The surface this nanobody covers is a largely helical face of a phage gp6-like head-tail connector protein from an unclassified Gilliamella, where hydrophobic side chains lie among polar and charged ones.

Target sequence: MIVDLEIMKQHLSIDNDLTIHDKLIKSYIQAAHKHIENELNSKIVTSSEQISECGSKKVIYFDESLRQAVYLIVTHWFENRGIISVGNNVNKLPMAVDVLLFPYREHFIG

Starting nanobody: QVQLQESGGGLVQAGGSLRLSCAASGRTFNILLMGWFRQAPGTEREFVAAIRWSGGITYYADSVKGRFTISIDKAKNTVYLQMNSLKPEDTAVYYCAATVLGRSGGSEDYWGQGTQVTVSS

Predicted complex (target, then binder):
């Protein structure tokens, strides 16, 4: 996982000894990773050795901006995990996610 | 819990300049970033510029790069947008926005009421 479970739990203010949410938090970390890759139409790598495994997709290195985006996304989903949302912005991610991802978005060359 | 107050909008001729300000007040602990969005009639709100509160990293939409500069005054909890070489297509209501981290690791978005910028040809 691109973010360590224990570090994500610290960000959520969950005691590392409290393991009842571990499976859910792991699934959110993996889902946030995939969400960012889909939004950017890109593969996230942590080292240059992984580039040859990415095929033809655009490759981006995992960095502090993407790490912060993962924290925001997982925190948002975790805090809202039991809420049924009807016609409001509860499921809308913080605007900071869009800002943090903006430098990685593809731009058309005219 | 956090209030954002924009100022500095108005009418200006093409090629002119304006400086927008946005002051944050209330429970402003742990601002992650602040920025500006704009909305012209009949369009969706679009990103303009943002700055991370820590480290000062800036982000700009392609349409404003080289013309607009975002900056902060941390002592006043205020973000500024210096808009130079203004064009009629910059005409919009400009909204200040902030993402604030809570003590429990959550985040909240806050929006100002908007300030009108009108650029005449």
């Amino acid at each position: 996982m691109i973010v360590d479970l224990e570090i994500m739990k610290q960000h959520l203010s969950i005691d590392n000894d409290l393991t009842i949410h571990d499976k859910l938090i792991k699934s959110y970390i993996q889902a946030a990773h995939k969400h960012i890759e889909n939004e950017l139409n890109s593969k996230i790598v942590t080292s240059s050795e992984q580039i040859s495994e990415c095929g033809s997709k655009k490759v981006i290195y995992f960095d502090e901006s993407l790490r912060q985006a993962v924290y925001l996304i997982v925190t948002h989903w975790f805090e809202n995990r039991g809420i049924i949302s009807v016609g409001n912005n509860v499921n809308k991610l913080p605007m900071a996610v869009d800002v943090l991802l903006f430098p990685y978005r593809e731009h058309f060359i005219g | 819990q956090v209030q954002l107050q924009e100022s500095g909008g108005g009418l200006v001729q093409a090629g002119g300049s304006l400086r927008l300000s946005c002051a944050a007040s209330g429970r402003t602990f742990n601002i992650l970033l602040m920025g500006w969005f704009r909305q012209a009639p009949g369009t969706e709100r679009e990103f303009v510029a943002a700055i991370r509160w820590s480290g000062g990293i800036t982000y700009y939409a392609d349409s404003v790069k080289g013309r607009f500069t975002i900056s902060i005054d941390k002592a006043k909890n205020t973000v500024y947008l210096q808009m130079n070489s203004l064009k009629p297509e910059d005409t919009a209501v400009y909204y200040c926005a902030a993402t604030v981290l809570g003590r429990s690791g959550g985040s909240e978005d806050y929006w100002g009421q908007g300030t009108q910028v009108t650029v005449s040809s």

All structures here, and all verdicts on whether a swap helps binding, are computed rather than measured. Residues are numbered sequentially along each chain, not by an antibody scheme. Each round modifies the parent sequence, meaning the best design so far.

## Round 1: L33Y/D109L

In complex with the target, L33Y/D109L is predicted to bind less favorably than the parent sequence. It puts a larger, aromatic side chain in CDR1 and removes a negative charge from CDR3. Neither the starting design nor the variant has a reliable placement on the target, and the effects of the two swaps cannot be separated.

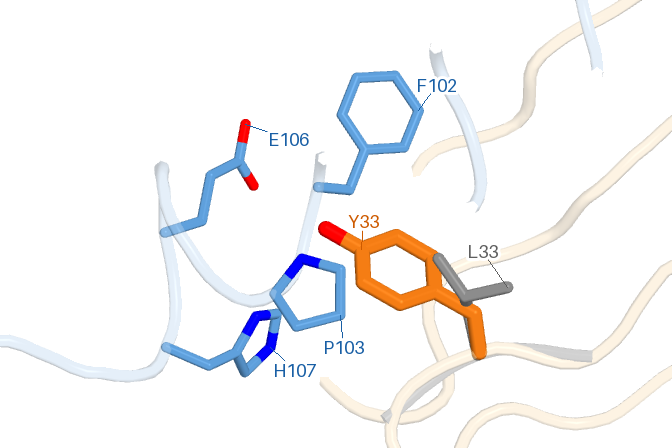
L33Y near target Phe102, Pro103, Glu106 and His107, with the old binder overlaid on the new pose (old side chain gray, new orange, target blue). In every panel, a dashed line is a polar contact in that particular model; the text follows the consensus of the predictions, so the two can differ.

## Round 2: R52D

Under R52D, predicted binding is worse. The swap reverses a CDR2 charge and shortens the side chain. Either could matter, but there is no dependable pose to show which.

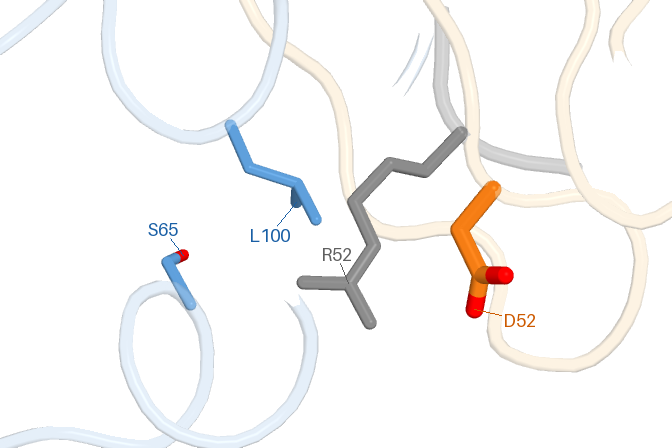
R52D with target Ser65 and Leu100.

## Round 3: S104A

The affinity estimate for S104A shows no real departure from the parent sequence, which is retained. This CDR3 hydroxyl seems dispensable, although the binder's position remains uncertain.

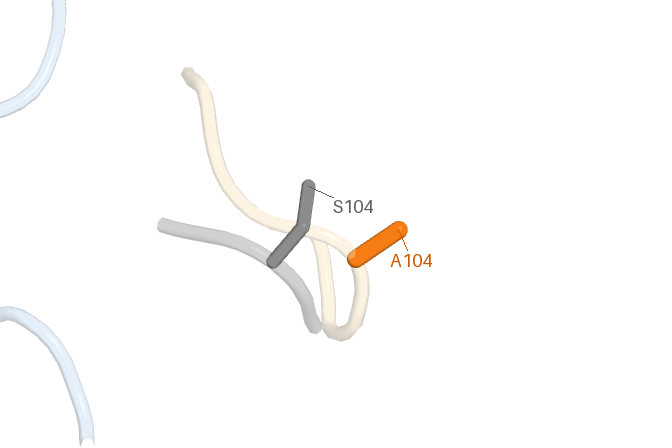
S104A, with the old binder overlaid on the new pose and no target residue near enough to draw.

## Round 4: D109E

D109E is predicted to make a poorer binder than the parent sequence. Glutamate keeps the CDR3 charge and adds a methylene, suggesting that charge alone is not enough here. No trustworthy contacts are available to confirm this.

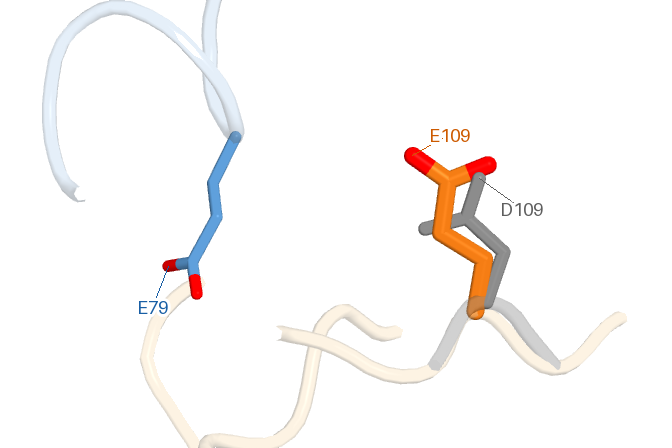
D109E with target Glu79, the old binder overlaid on the new pose.

## Round 5: S107T

The S107T variant is expected to bind less favorably than the parent sequence. Threonine keeps the hydroxyl but branches close to the backbone, which might constrain CDR3. The complex is too uncertain to establish a cause.

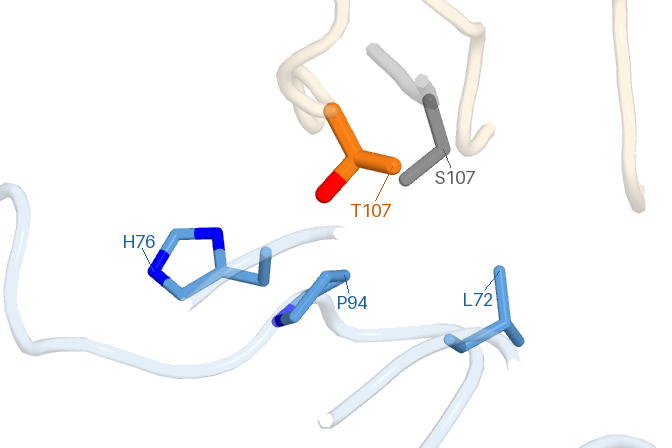
S107T with target Leu72, His76 and Pro94.

## Round 6: Y59E

With Y59E, computed binding is worse. An aromatic ring in CDR2 gives way to a carboxylate, which is costly to bury, though neither version docks clearly enough to test that explanation.

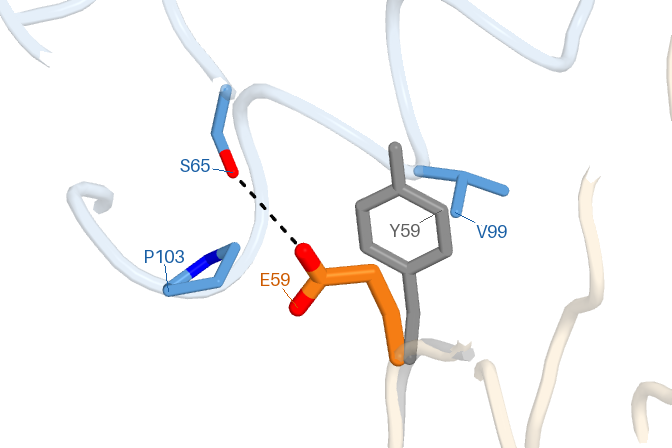
Y59E with target Ser65, Val99 and Pro103, the old binder overlaid on the new pose.

## Round 7: G105M

Predicted affinity for G105M declines from the parent sequence. Methionine adds bulk to CDR3 and removes glycine's backbone freedom. With the pose unresolved, either could be responsible.

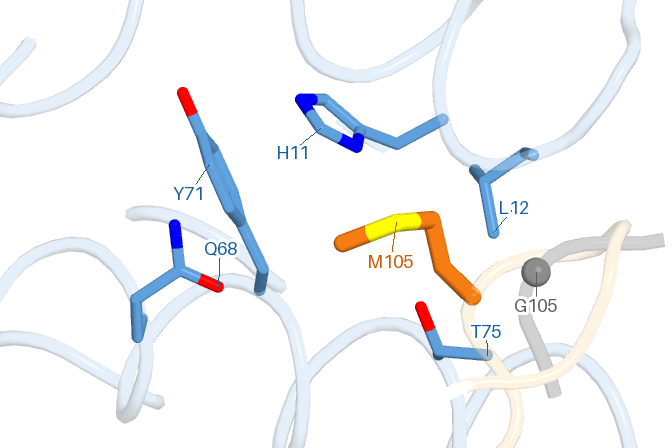
G105M with target His11, Leu12, Gln68, Tyr71 and Thr75.

## Round 8: L32K

L32K is expected to leave the nanobody a poorer binder. Lysine brings a charge to a hydrophobic CDR1 position, so a nonpolar side chain may be preferred, but no firm contacts support that reading at this stage.

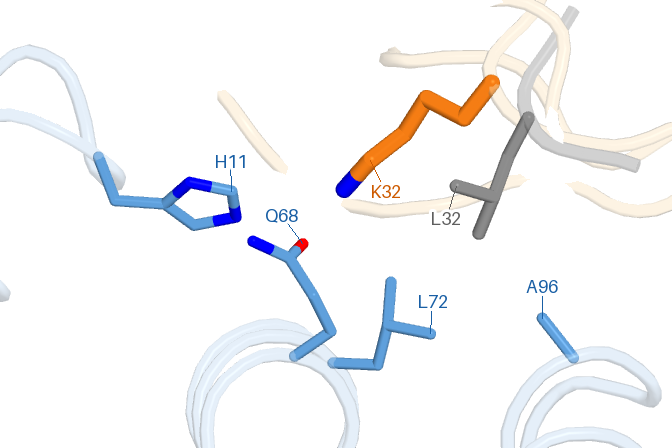
L32K with target His11, Gln68, Leu72 and Ala96.

## Round 9: G105A

The G105A variant is predicted to bind less favorably than the parent sequence, which is still the starting design. The pose is again unsettled. Since both a methyl group and methionine are penalized, the loop may need glycine's flexibility or its lack of a side chain.

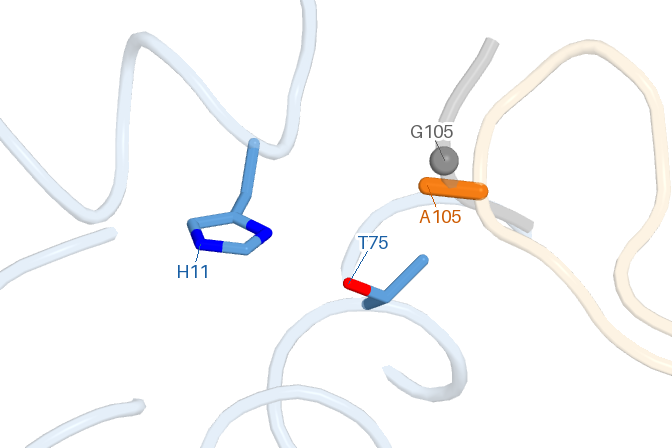
G105A with target His11 and Thr75.

## Round 10: L101W

Under L101W, predicted binding is better, and the swap enters the parent sequence. The nanobody now has a credible pose, in which CDR3 Trp101 rests against target His11, Tyr71, Leu72 and Thr75. The broad indole probably covers this partly aromatic helical patch more fully than leucine can, giving the loop an anchor.

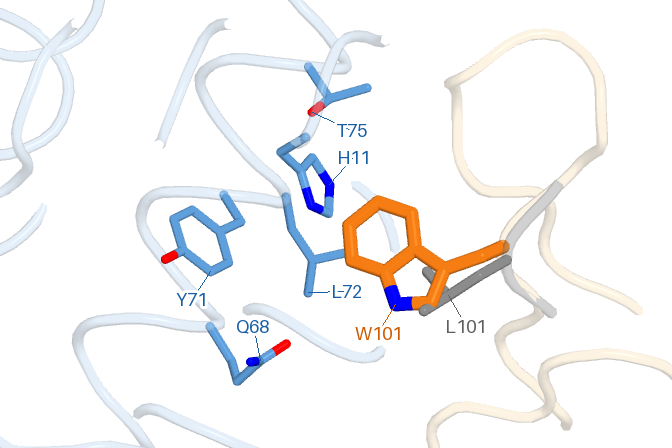
L101W with target His11, Gln68, Tyr71, Leu72 and Thr75.

## Round 11: G102R

Computed affinity for G102R improves on the parent sequence, and the swap is kept. Binder Gly102 has no lasting contact with the target, whereas arginine reaches from CDR3 to form a salt bridge with target Glu79. Binder Leu32 also gains packing against target Gln68. A charge pair next to the tryptophan plausibly helps hold the loop in place.

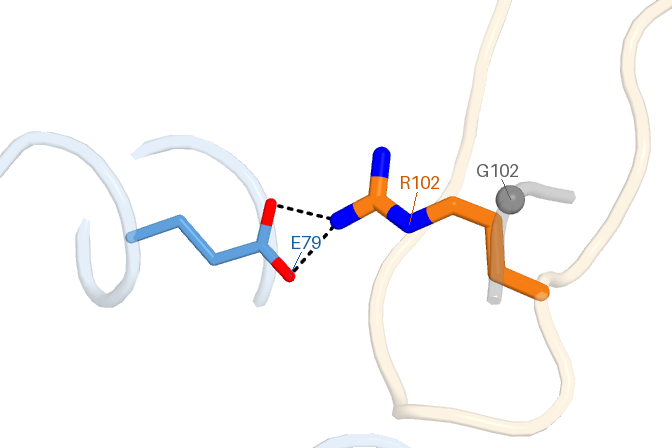
G102R with target Glu79.

## Round 12: G55D/I57T

G55D/I57T is predicted to make a far better binder, and both swaps are carried forward. Neither CDR2 position touches the target consistently, before or after.

The contacts change elsewhere. Binder Arg52 now lies against target Glu64 and hydrogen-bonds to Ser65, and binder Ala97 meets target Met95, while binder Ala50 loses its contact with target Val99. The more polar pair may reshape CDR2 or shift how the nanobody sits. That indirect effect is an inference, and neither swap can be credited alone.

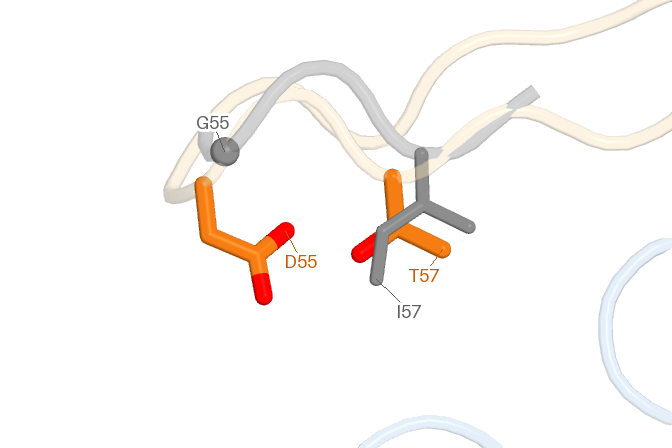
G55D/I57T, with no target residue near enough to draw.

## Round 13: A97G

The modelled A97G variant binds about as favorably as the parent sequence, so alanine stays. Its methyl group, at the base of CDR3, packs against target Met95, which glycine only grazes. The loss may matter little because binder Leu33, Phe37, Asp109 and Trp111 also surround that methionine in the parent sequence.

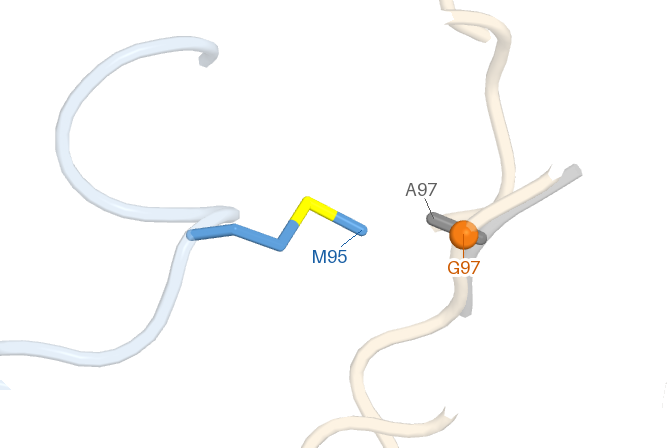
A97G with target Met95.

## Round 14: D109P

With D109P, predicted binding is far worse. Binder Asp109 sits against target Pro94 and Met95 and hydrogen-bonds to the Met95 backbone, while the proline variant cannot be placed reliably. Proline's side chain cannot make that bond, and its ring restricts the loop. Together with the earlier glutamate result, this suggests a need for a short polar group with the right reach.

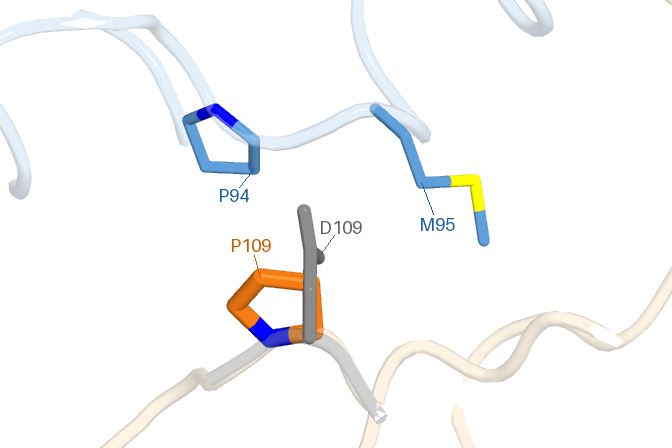
D109P with target Pro94 and Met95, the variant overlaid on the earlier pose.

## Round 15: T99F/D109W

Expected affinity for T99F/D109W falls far below that of the parent sequence. Before the swaps, binder Thr99 fits against target Ala96, beside the stretch held by binder Asp109. Afterwards there is no convincing pose. Two large rings in CDR3 may crowd this close approach, and the aspartate's hydrogen-bond acceptor is gone, but the cost cannot be assigned to either swap.

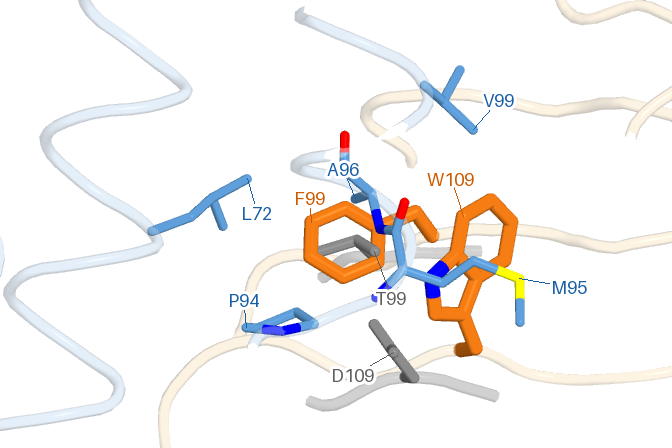
T99F/D109W with target Leu72, Pro94, Met95, Ala96 and Val99.

## Round 16: L32A/W101Q

L32A/W101Q is predicted to leave a far poorer binder than the parent sequence. Binder Leu32 packs against target Gln68 and Leu72, but alanine keeps no steady contact. Binder Gln101 hydrogen-bonds to target His11 and still meets Leu72, yet loses tryptophan's packing against His11, Tyr71 and Thr75.

Further away, binder Ala97 and Trp111 lose target Met95, and binder Gly106 loses its backbone hydrogen bond with target His11. Shrinking both side chains appears to loosen the wider interface by more than the new polar bond can repay, though their separate shares are unknown.

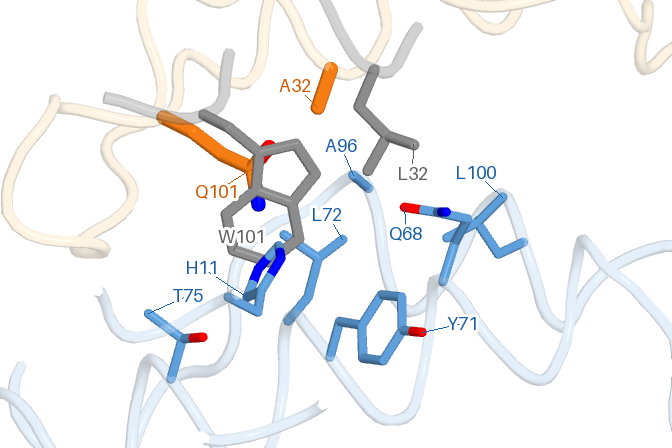
L32A/W101Q with target His11, Gln68, Tyr71, Leu72, Thr75, Ala96 and Leu100.

## The resulting design

The best design comes from round 12 and carries G55D/I57T/L101W/G102R: QVQLQESGGGLVQAGGSLRLSCAASGRTFNILLMGWFRQAPGTEREFVAAIRWSDGTTYYADSVKGRFTISIDKAKNTVYLQMNSLKPEDTAVYYCAATVWRRSGGSEDYWGQGTQVTVSS

It is predicted to bind far better than the start, with moderate confidence in the modelled interface.

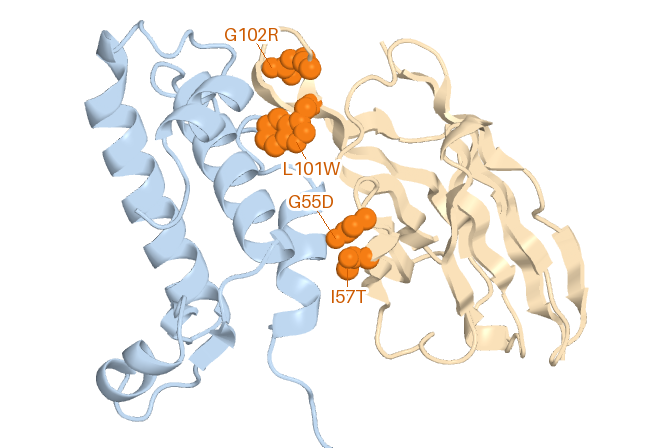
The final complex, with the target pale blue, the binder pale orange and side chains that differ from the start as orange spheres.

## What this target wants

The predictions favor a large aromatic at binder position 101, against target His11, Tyr71, Leu72 and Thr75, followed by arginine at 102 to pair with target Glu79. They also favor aspartate at binder 109 for the target's Met95 backbone, and Asp55 with Thr57 as a pair in CDR2, although these two make no steady target contact.

Hydrophobic packing supplies much of the remaining modelled interface. Binder Leu32 covers target Gln68 and Leu72. Binder Leu33, Tyr59 and Thr99, with the untested framework residues Phe37, Phe47 and Trp111, cover the target helix from Met95 to Pro103. Binder Arg52 and Tyr59 add hydrogen bonds to target Ser65.

The predictions argue against acids at binder 52 or 59, lysine at 32, threonine at 107 and replacing Gly105, although all were tried before a reliable pose emerged. The largest predicted losses come from proline at 109, bulky rings at 99 and 109 together, and trimming 32 and 101 together.